The target is Rab-like protein 5 from Hymenoptera.

Target sequence: MQPVKIVVIGPVGTGKTTIANFLADATDIASDYRPTQGVRILEFDTANVNVKNKHTKVDVELWDCSGDKKFEDCWPAIRQETQGVIFVYNQNSNDQIKMLERFHDYFVVQAKLESKSCVVFFFNSNEQSTDVPKRISNTFAKISQVNCNVEEGGNKLKTDFQAFLSTLTTRLQEKSEQEENNILRDNQTLLK

Starting binder sequence: SREILYRIEQALMGIIAEVAMADLSPRQKRRFNKMIIFLVHDVYTFEQWSRRQRRKFFRDARALIRDLRPVLGRERAYRRFKALIREAQ

Structure prediction before any mutation:
């Protein structure tokens, strides 16, 4: 089974790396960690992903990407065959929102990804608030936003990721089935 | 030296663009882009390279050169990268 390619992108200092490490269960990464200011790729599996009422193990290829402008020349490689995007921010600030809109334009609009293939993680290291996720802007109006943190071993974070992965994998399966049906219809036409 | 590593980084960025335009399947492009990104990541950490890491970097670079040759052998950034790797070894 081909791994699902998911890009994680957000402004510098927003907890993006912490999120990626928790999702990858990355205790082993610390022993072989190569610090980067650009991109790192984490490969792992997620068990018990609900795809059409079946619990499936899904292999994930997570591209943890810097939002720093000096790595923008890597963006075509990062975007190629990307199937899902996780946006991360941690402050309702104009600077972070402008950066998220720039990321959305390149990784979603230009790539023609659906809103269901995206999620926004508001990373709150402070457990004091469980407020309903705030909307960033009209650009993100159809994209789900969740509050996330690493409290209680990151259980909520992992649960929210599993829900996103379930939605993403289900949609990817639907696209594959639609493509197969289109091929069958075309072949029936040619047989005549 | 830092100058040759900077040039290697720039050539790798150029190869990303050449892969994007190449006659390759989407899966092949994803594979090559992953190899390129690992090399770019290594260049950013070069000051901490051990002897083993240096050998691994050049082995991986030569594998990329070999595997891209059928498709990019005439391309400017590919040829520049190949030349820089030979110079840096």
């Amino acid at each position: 089974m081909q791994p699902v390619k998911i890009v994680v992108i957000g402004p510098v200092g927003t907890g993006k790396t912490t999120i990626a490490n928790f999702l990858a269960d990355a205790t082993d990464i610390a022993s072989d960690y190569r610090p980067t200011q650009g991109v790192r790729i984490l490969e792992f599996d997620t068990a018990n992903v609900n795809v059409k009422n079946k619990h499936t193990k899904v292999d994930v290829e997570l591209w943890d990407c810097s939002g720093d402008k000096k790595f923008e020349d890597c963006w075509p490689a990062i975007r190629q065959e990307t199937q899902g995007v996780i946006f991360v921010y941690n402050q309702n600030s104009n600077d972070q929102i402008k950066m998220l809109e720039r990321f959305h334009d390149y990784f979603v609009v230009q790539a023609k990804l659906e809103s269901k293939s995206c999620v926004v993680f508001f990373f709150n290291s402070n457990e004091q608030s469980t407020d309903v996720p705030k909307r960033i802007s009209n650009t993100f109006a159809k994209i789900s936003q969740v509050n996330c943190n690493v409290e209680e071993g990151g259980n909520k974070l992992k649960t929210d990721f599993q829900a996103f992965l379930s939605t993403l994998t289900t949609r990817l399966q639907e696209k594959s089935e639609q493509e197969e049906n289109n091929i069958l219809r075309d072949n029936q036409t040619l047989l005549k | 030296s830092r100058e040759i590593l900077y040039r290697i980084e720039q050539a790798l960025m150029g190869i990303i663009a050449e892969v994007a335009m190449a006659d390759l399947s989407p899966r092949q492009k994803r594979r090559f882009n992953k190899m390129i990104i690992f090399l770019v990541h290594d260049v950013y950490t070069f000051e901490q390279w051990s002897r083993r890491q240096r050998r691994k970097f050049f082995r991986d670079a030569r594998a990329l050169i070999r595997d891209l040759r059928p498709v990019l052998g005439r391309e400017r950034a590919y040829r520049r990268f190949k030349a820089l790797i030979r110079e840096a070894q």

All structures and effects on binding described here are computed predictions, with no experimental test behind them.

## Round 1: Asp42 and Trp49

The binder's Asp42 forms a salt bridge with target Arg34, while its loop residue Trp49 makes no lasting contact. What happens with glutamate in place of Asp42 and leucine in place of Trp49?

Result: The variant ranks higher and becomes the working design. Neither new residue touches the target consistently, so the contacts do not explain the gain.

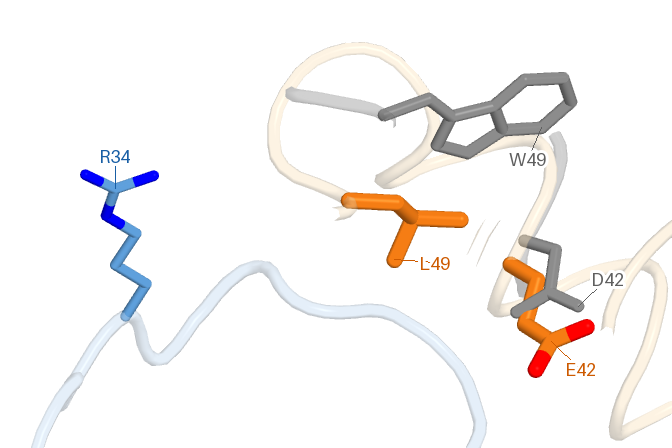
Glutamate in place of Asp42 and leucine in place of Trp49, with old side chains gray, new ones orange and target Arg34 blue. In every panel, a dashed line is a polar contact in that particular model; some don't hold up in repeat predictions, and the text doesn't count them.

## Round 2: Lys29

Lys29, on the binder's second helix, rests against target Gln80. Does arginine in place of Lys29 matter?

Result: The swap is predicted to be harmless but no help, and Lys29 stays. Arginine also meets Gln80, probably because it is similarly long and positive.

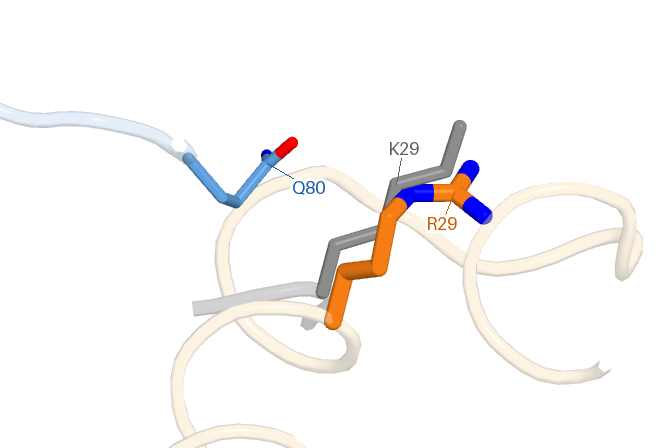
Arginine in place of Lys29, with target Gln80.

## Round 3: Ile37 and Phe38

On the same helix, Ile37 nestles among target Val39, Ile41, Trp63, Cys74 and Ala77, and binder Phe38 touches Ile41. How do threonine in place of Ile37 and aspartate in place of Phe38 fare?

Result: The pair ranks far lower and is dropped. No reliable binding position emerges, plausibly because polar groups suit this hydrophobic patch poorly.

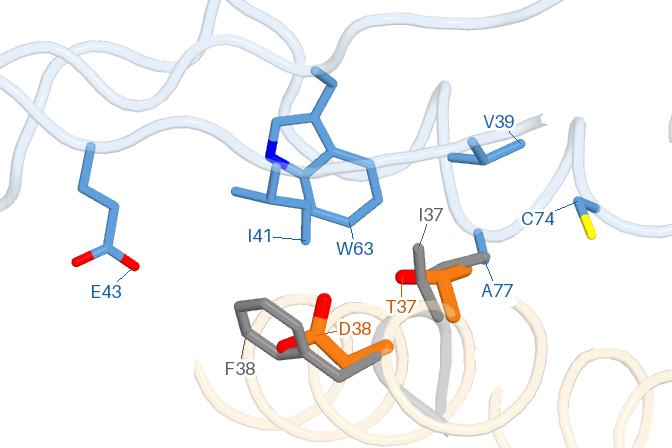
Threonine in place of Ile37 and aspartate in place of Phe38, overlaid on the earlier pose with target Val39, Ile41 and Trp63.

## Round 4: His41 and Tyr44

Binder His41 and Tyr44 both touch target Gln37, and Tyr44 also reaches target Lys70 and Phe71. What about leucine in place of His41 and glutamine in place of Tyr44?

Result: The swaps are predicted to be very harmful and are discarded. The binder's placement becomes uncertain, and either swap could be responsible.

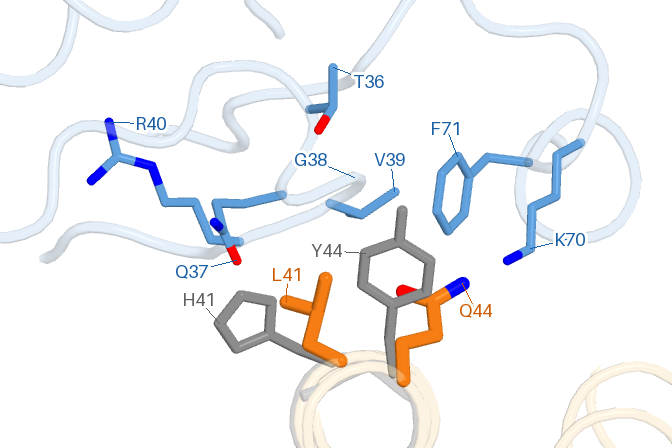
Leucine in place of His41 and glutamine in place of Tyr44, overlaid on the earlier pose with target Gln37, Lys70 and Phe71.

## Round 5: Lys29 and Asn33

Binder Lys29 meets target Gln80, and Asn33, a helical turn along, meets target Ala77. What follows from serine in place of Lys29 and phenylalanine in place of Asn33?

Result: This variant ranks lower and is set aside. Its contacts are unclear, but serine may fall short of Gln80, or the ring may crowd Ala77.

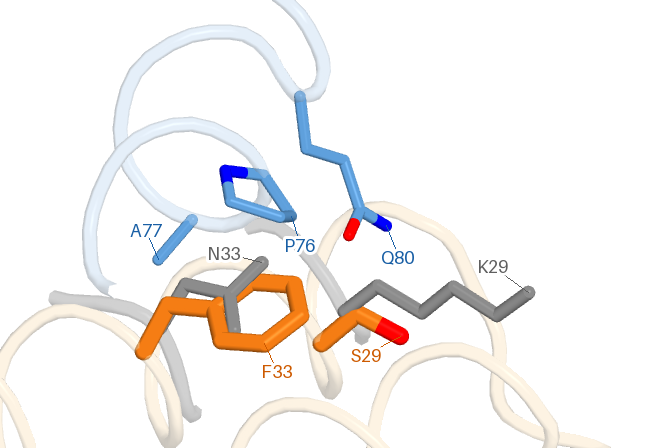
Serine in place of Lys29 and phenylalanine in place of Asn33, with target Pro76, Ala77 and Gln80.

## Round 6: Arg27 and Arg30

Binder Arg27 grazes target Gln2. Binder Arg30 bridges to target Glu61, hydrogen-bonds to the Pro3 backbone and lies against Gln2, Lys5 and Glu81. How do lysine in place of Arg27 and leucine in place of Arg30 compare?

Result: They are predicted to destabilize the complex greatly, and both arginines stay. The docking is uncertain, perhaps because leucine cannot supply the polar bonds of Arg30.

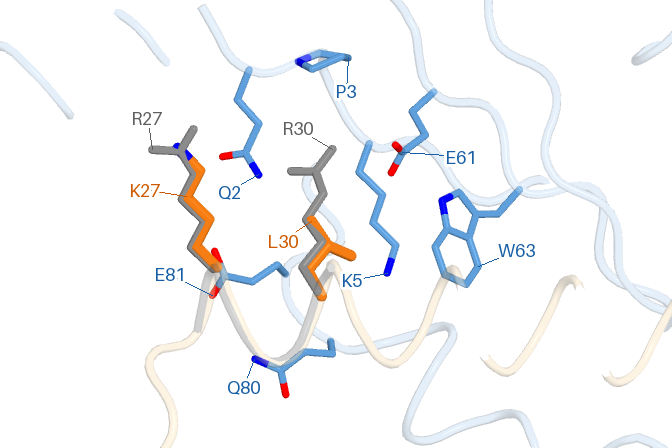
Lysine in place of Arg27 and leucine in place of Arg30, overlaid on the earlier pose with target Gln2, Pro3 and Glu61.

## Round 7: Lys29 and Lys34

Binder Lys29 touches target Gln80, while binder Lys34 lies on target Ile41 and pairs with Glu43 and Glu61. What do glutamate in place of Lys29 and threonine in place of Lys34 do?

Result: Ranking far lower, the variant is dropped. It has no dependable fit, possibly because a more negative helix suits these target glutamates poorly.

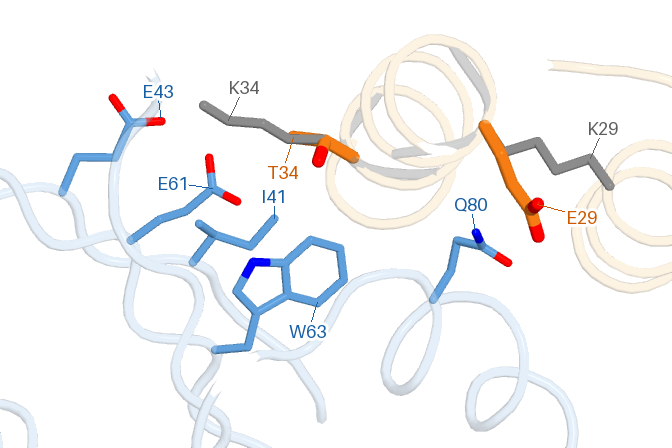
Glutamate in place of Lys29 and threonine in place of Lys34, overlaid on the earlier pose with target Glu43, Glu61 and Gln80.

## Round 8: Asn33 and Glu87

Binder Asn33 touches target Ala77, whereas Glu87, on the binder's fourth helix, has no regular target partner. What about aspartate in place of Asn33 and alanine in place of Glu87?

Result: The pair is predicted to be very harmful and is not kept. The interface is unresolved. Burying a charge against Ala77 could be costly, though neither swap is tested alone.

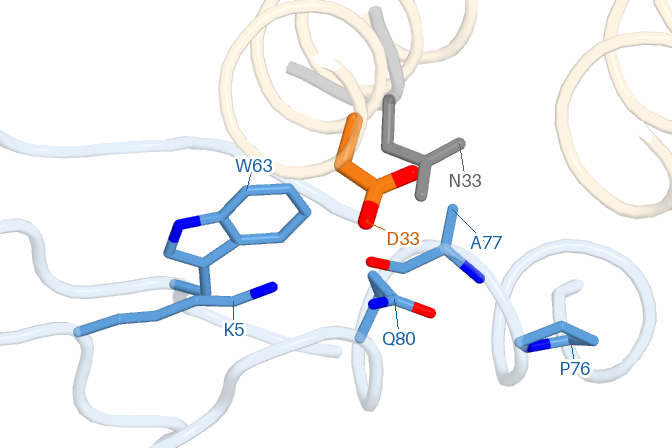
Aspartate in place of Asn33, overlaid on the earlier pose with target Trp63, Ala77 and Gln80.

## Round 9: Ile37

Binder Ile37 occupies the hydrophobic patch around target Val39 and Trp63. How does leucine in place of Ile37 rank?

Result: It ranks lower, so isoleucine stays. The binder cannot be placed reliably. Since leucine is about as large and hydrophobic, shape probably matters here.

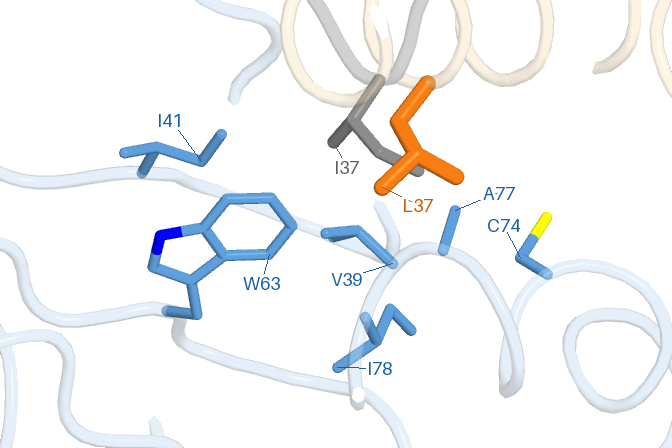
Leucine in place of Ile37, with target Val39, Ile41, Trp63 and Cys74.

## Round 10: Ile16

Ile16, on the binder's first helix, sits against target Cys74 and Ala77. What is the effect of tyrosine in place of Ile16?

Result: The swap is predicted to destabilize the complex greatly and is discarded. No clear binding arrangement remains, suggesting that the ring is too bulky against this target helix.

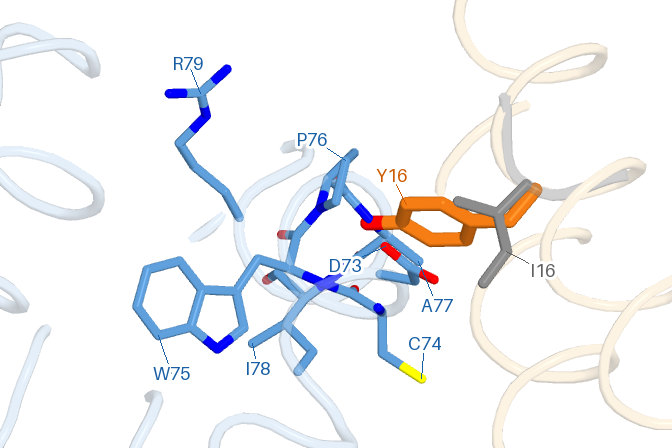
Tyrosine in place of Ile16, overlaid on the earlier pose with target Cys74, Pro76 and Ala77.

## Round 11: Tyr44

Binder Tyr44 spans target Gln37, Lys70 and Phe71. How does valine in place of Tyr44 fare?

Result: Valine is predicted to be helpful and joins the working design. It keeps only the Gln37 contact, while binder His41 now meets target Arg40. The smaller side chain may let the helix settle differently.

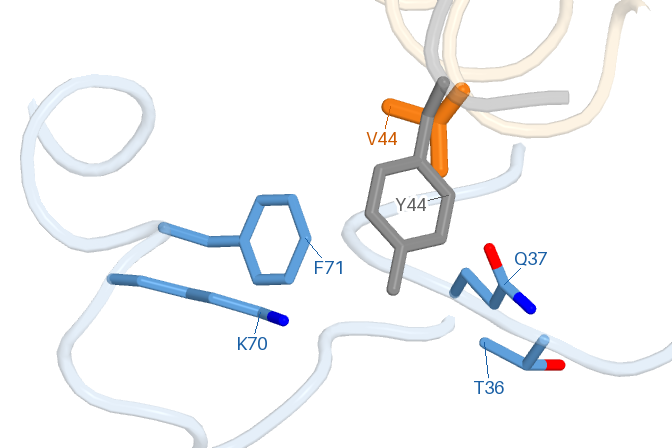
Valine in place of Tyr44, with target Gln37, Lys70 and Phe71.

## Round 12: Phe38

Binder Phe38 leans on Ile41 in a target strand. What happens with tyrosine in place of Phe38?

Result: The swap is predicted to stabilize the complex and is carried forward. The ring still covers Ile41, and a new hydrogen bond to target Glu43 likely explains the gain.

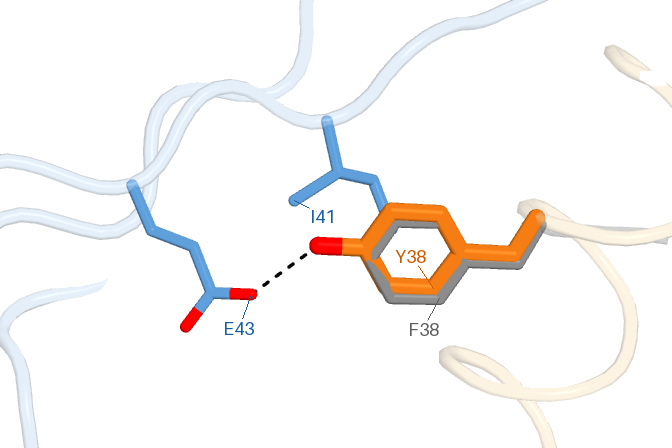
Tyrosine in place of Phe38, with target Ile41 and Glu43.

## Round 13: Ile37 and Tyr38

Binder Ile37 fills the patch around target Trp63, and binder Tyr38 engages target Ile41 and Glu43. What about threonine in place of Ile37 and isoleucine in place of Tyr38?

Result: The variant ranks far lower, leaving the working design unchanged. Its placement is doubtful. Poorer hydrophobic packing and the lost hydrogen bond may both contribute.

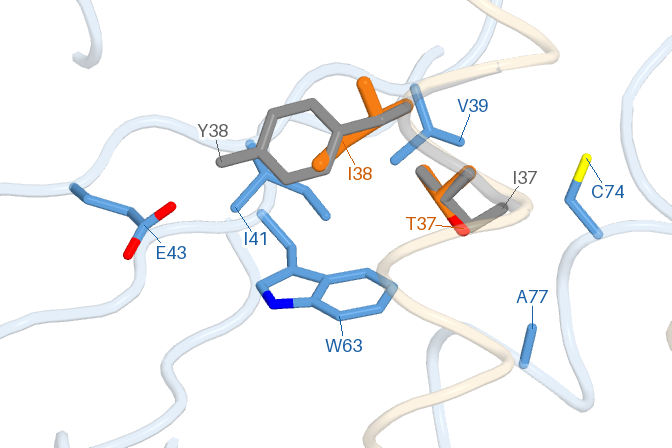
Threonine in place of Ile37 and isoleucine in place of Tyr38, overlaid on the earlier pose with target Ile41, Glu43 and Trp63.

## Round 14: Tyr6 and Thr45

Neither Tyr6 on the binder's first helix nor Thr45 on its second touches the target consistently. What do glutamate in place of Tyr6 and methionine in place of Thr45 do?

Result: The pair ranks far higher, and both swaps are kept. Neither new residue holds a contact, but binder Val40 gains target Val39 as binder Val44 leaves target Gln37. The helix may shift, though the contacts do not readily explain so large a gain.

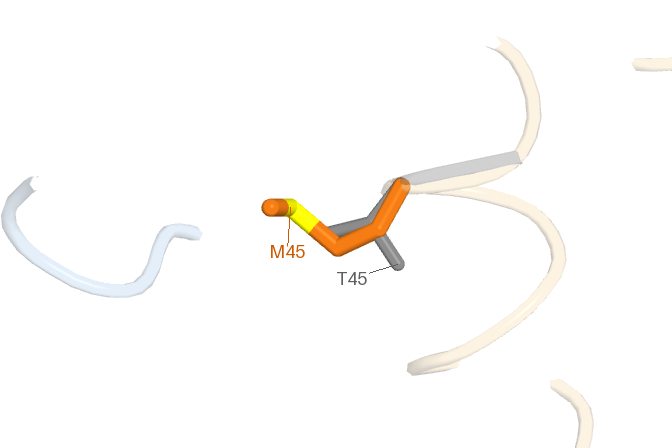
Methionine in place of Thr45, with no target residue near enough to draw.

## Round 15: Glu9 and Glu42

Binder Glu9 brushes target Phe71, and binder Glu42 has no lasting target partner. How do leucine in place of Glu9 and aspartate in place of Glu42 compare?

Result: Together they are predicted to be helpful and enter the working design. Leu9 grazes target Lys70, the restored Asp42 holds no contact, and binder Met13 gains target Phe71. Less charge near that ring may help, but the swaps' effects cannot be separated.

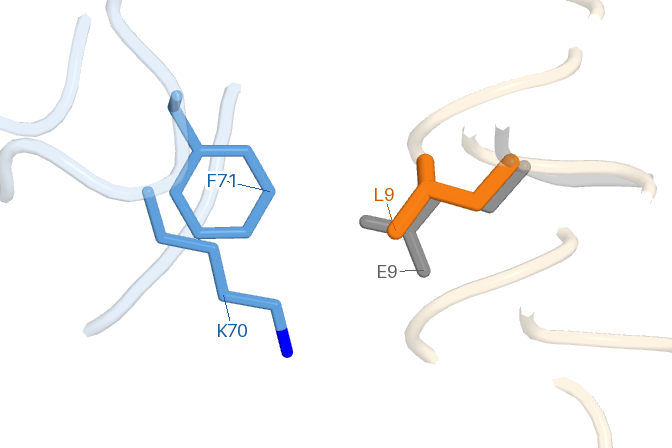
Leucine in place of Glu9, with target Lys70 and Phe71.

## Round 16: Asn33 and Lys34

Binder Asn33 touches target Ala77, while binder Lys34 lies along target Ile41 and Trp63 and bridges to Glu43 and Glu61. What follows from glutamate in place of Asn33 and tyrosine in place of Lys34?

Result: The swaps are predicted to be very harmful and are dropped. The modelled fit is unreliable, plausibly because the salt bridges are lost as negative charge is added nearby.

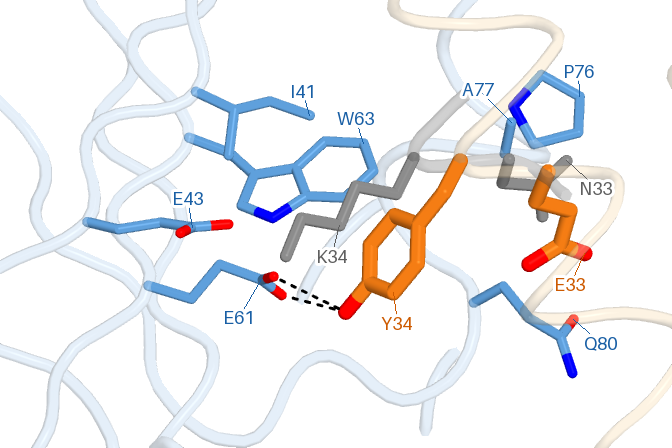
Glutamate in place of Asn33 and tyrosine in place of Lys34, with target Glu43, Glu61 and Ala77.

## What the predictions favor

The best design comes from round 15 and ranks far higher than the start, carrying the new residues Glu6, Leu9, Tyr38, Val44, Met45 and Leu49.

Final binder sequence: SREILERILQALMGIIAEVAMADLSPRQKRRFNKMIIYLVHDVVMFEQLSRRQRRKFFRDARALIRDLRPVLGRERAYRRFKALIREAQ

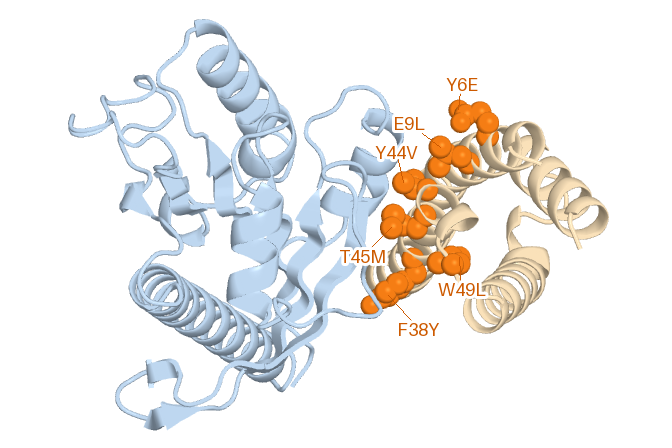
The final complex, with the target pale blue, the binder pale orange and side chains that differ from the start as orange spheres.

The predictions favor a closely fitted hydrophobic center, with binder Ile37 on target Val39, Ile41 and Trp63, and binder Met13 and Ile16 against the target helix around Cys74. Beside it, they favor long positive side chains at binder positions 30 and 34 to pair with target Glu61 and, for Lys34, Glu43. Tyrosine suits binder position 38, combining packing with a hydrogen bond.

Farther along the binder helix, valine is preferred to tyrosine at position 44. In the final model it touches target Phe71, while binder His41 hydrogen-bonds to the target's Val39 backbone and binder Met45 reaches target Arg34 and Pro35.

The predictions disfavor a bulky ring at binder position 16 and even the modest change to leucine at 37. On the less direct evidence of paired swaps, they also disfavor a polar residue at 37, acidic or bulky residues at 33, and loss of the positive charge at 30 or 34.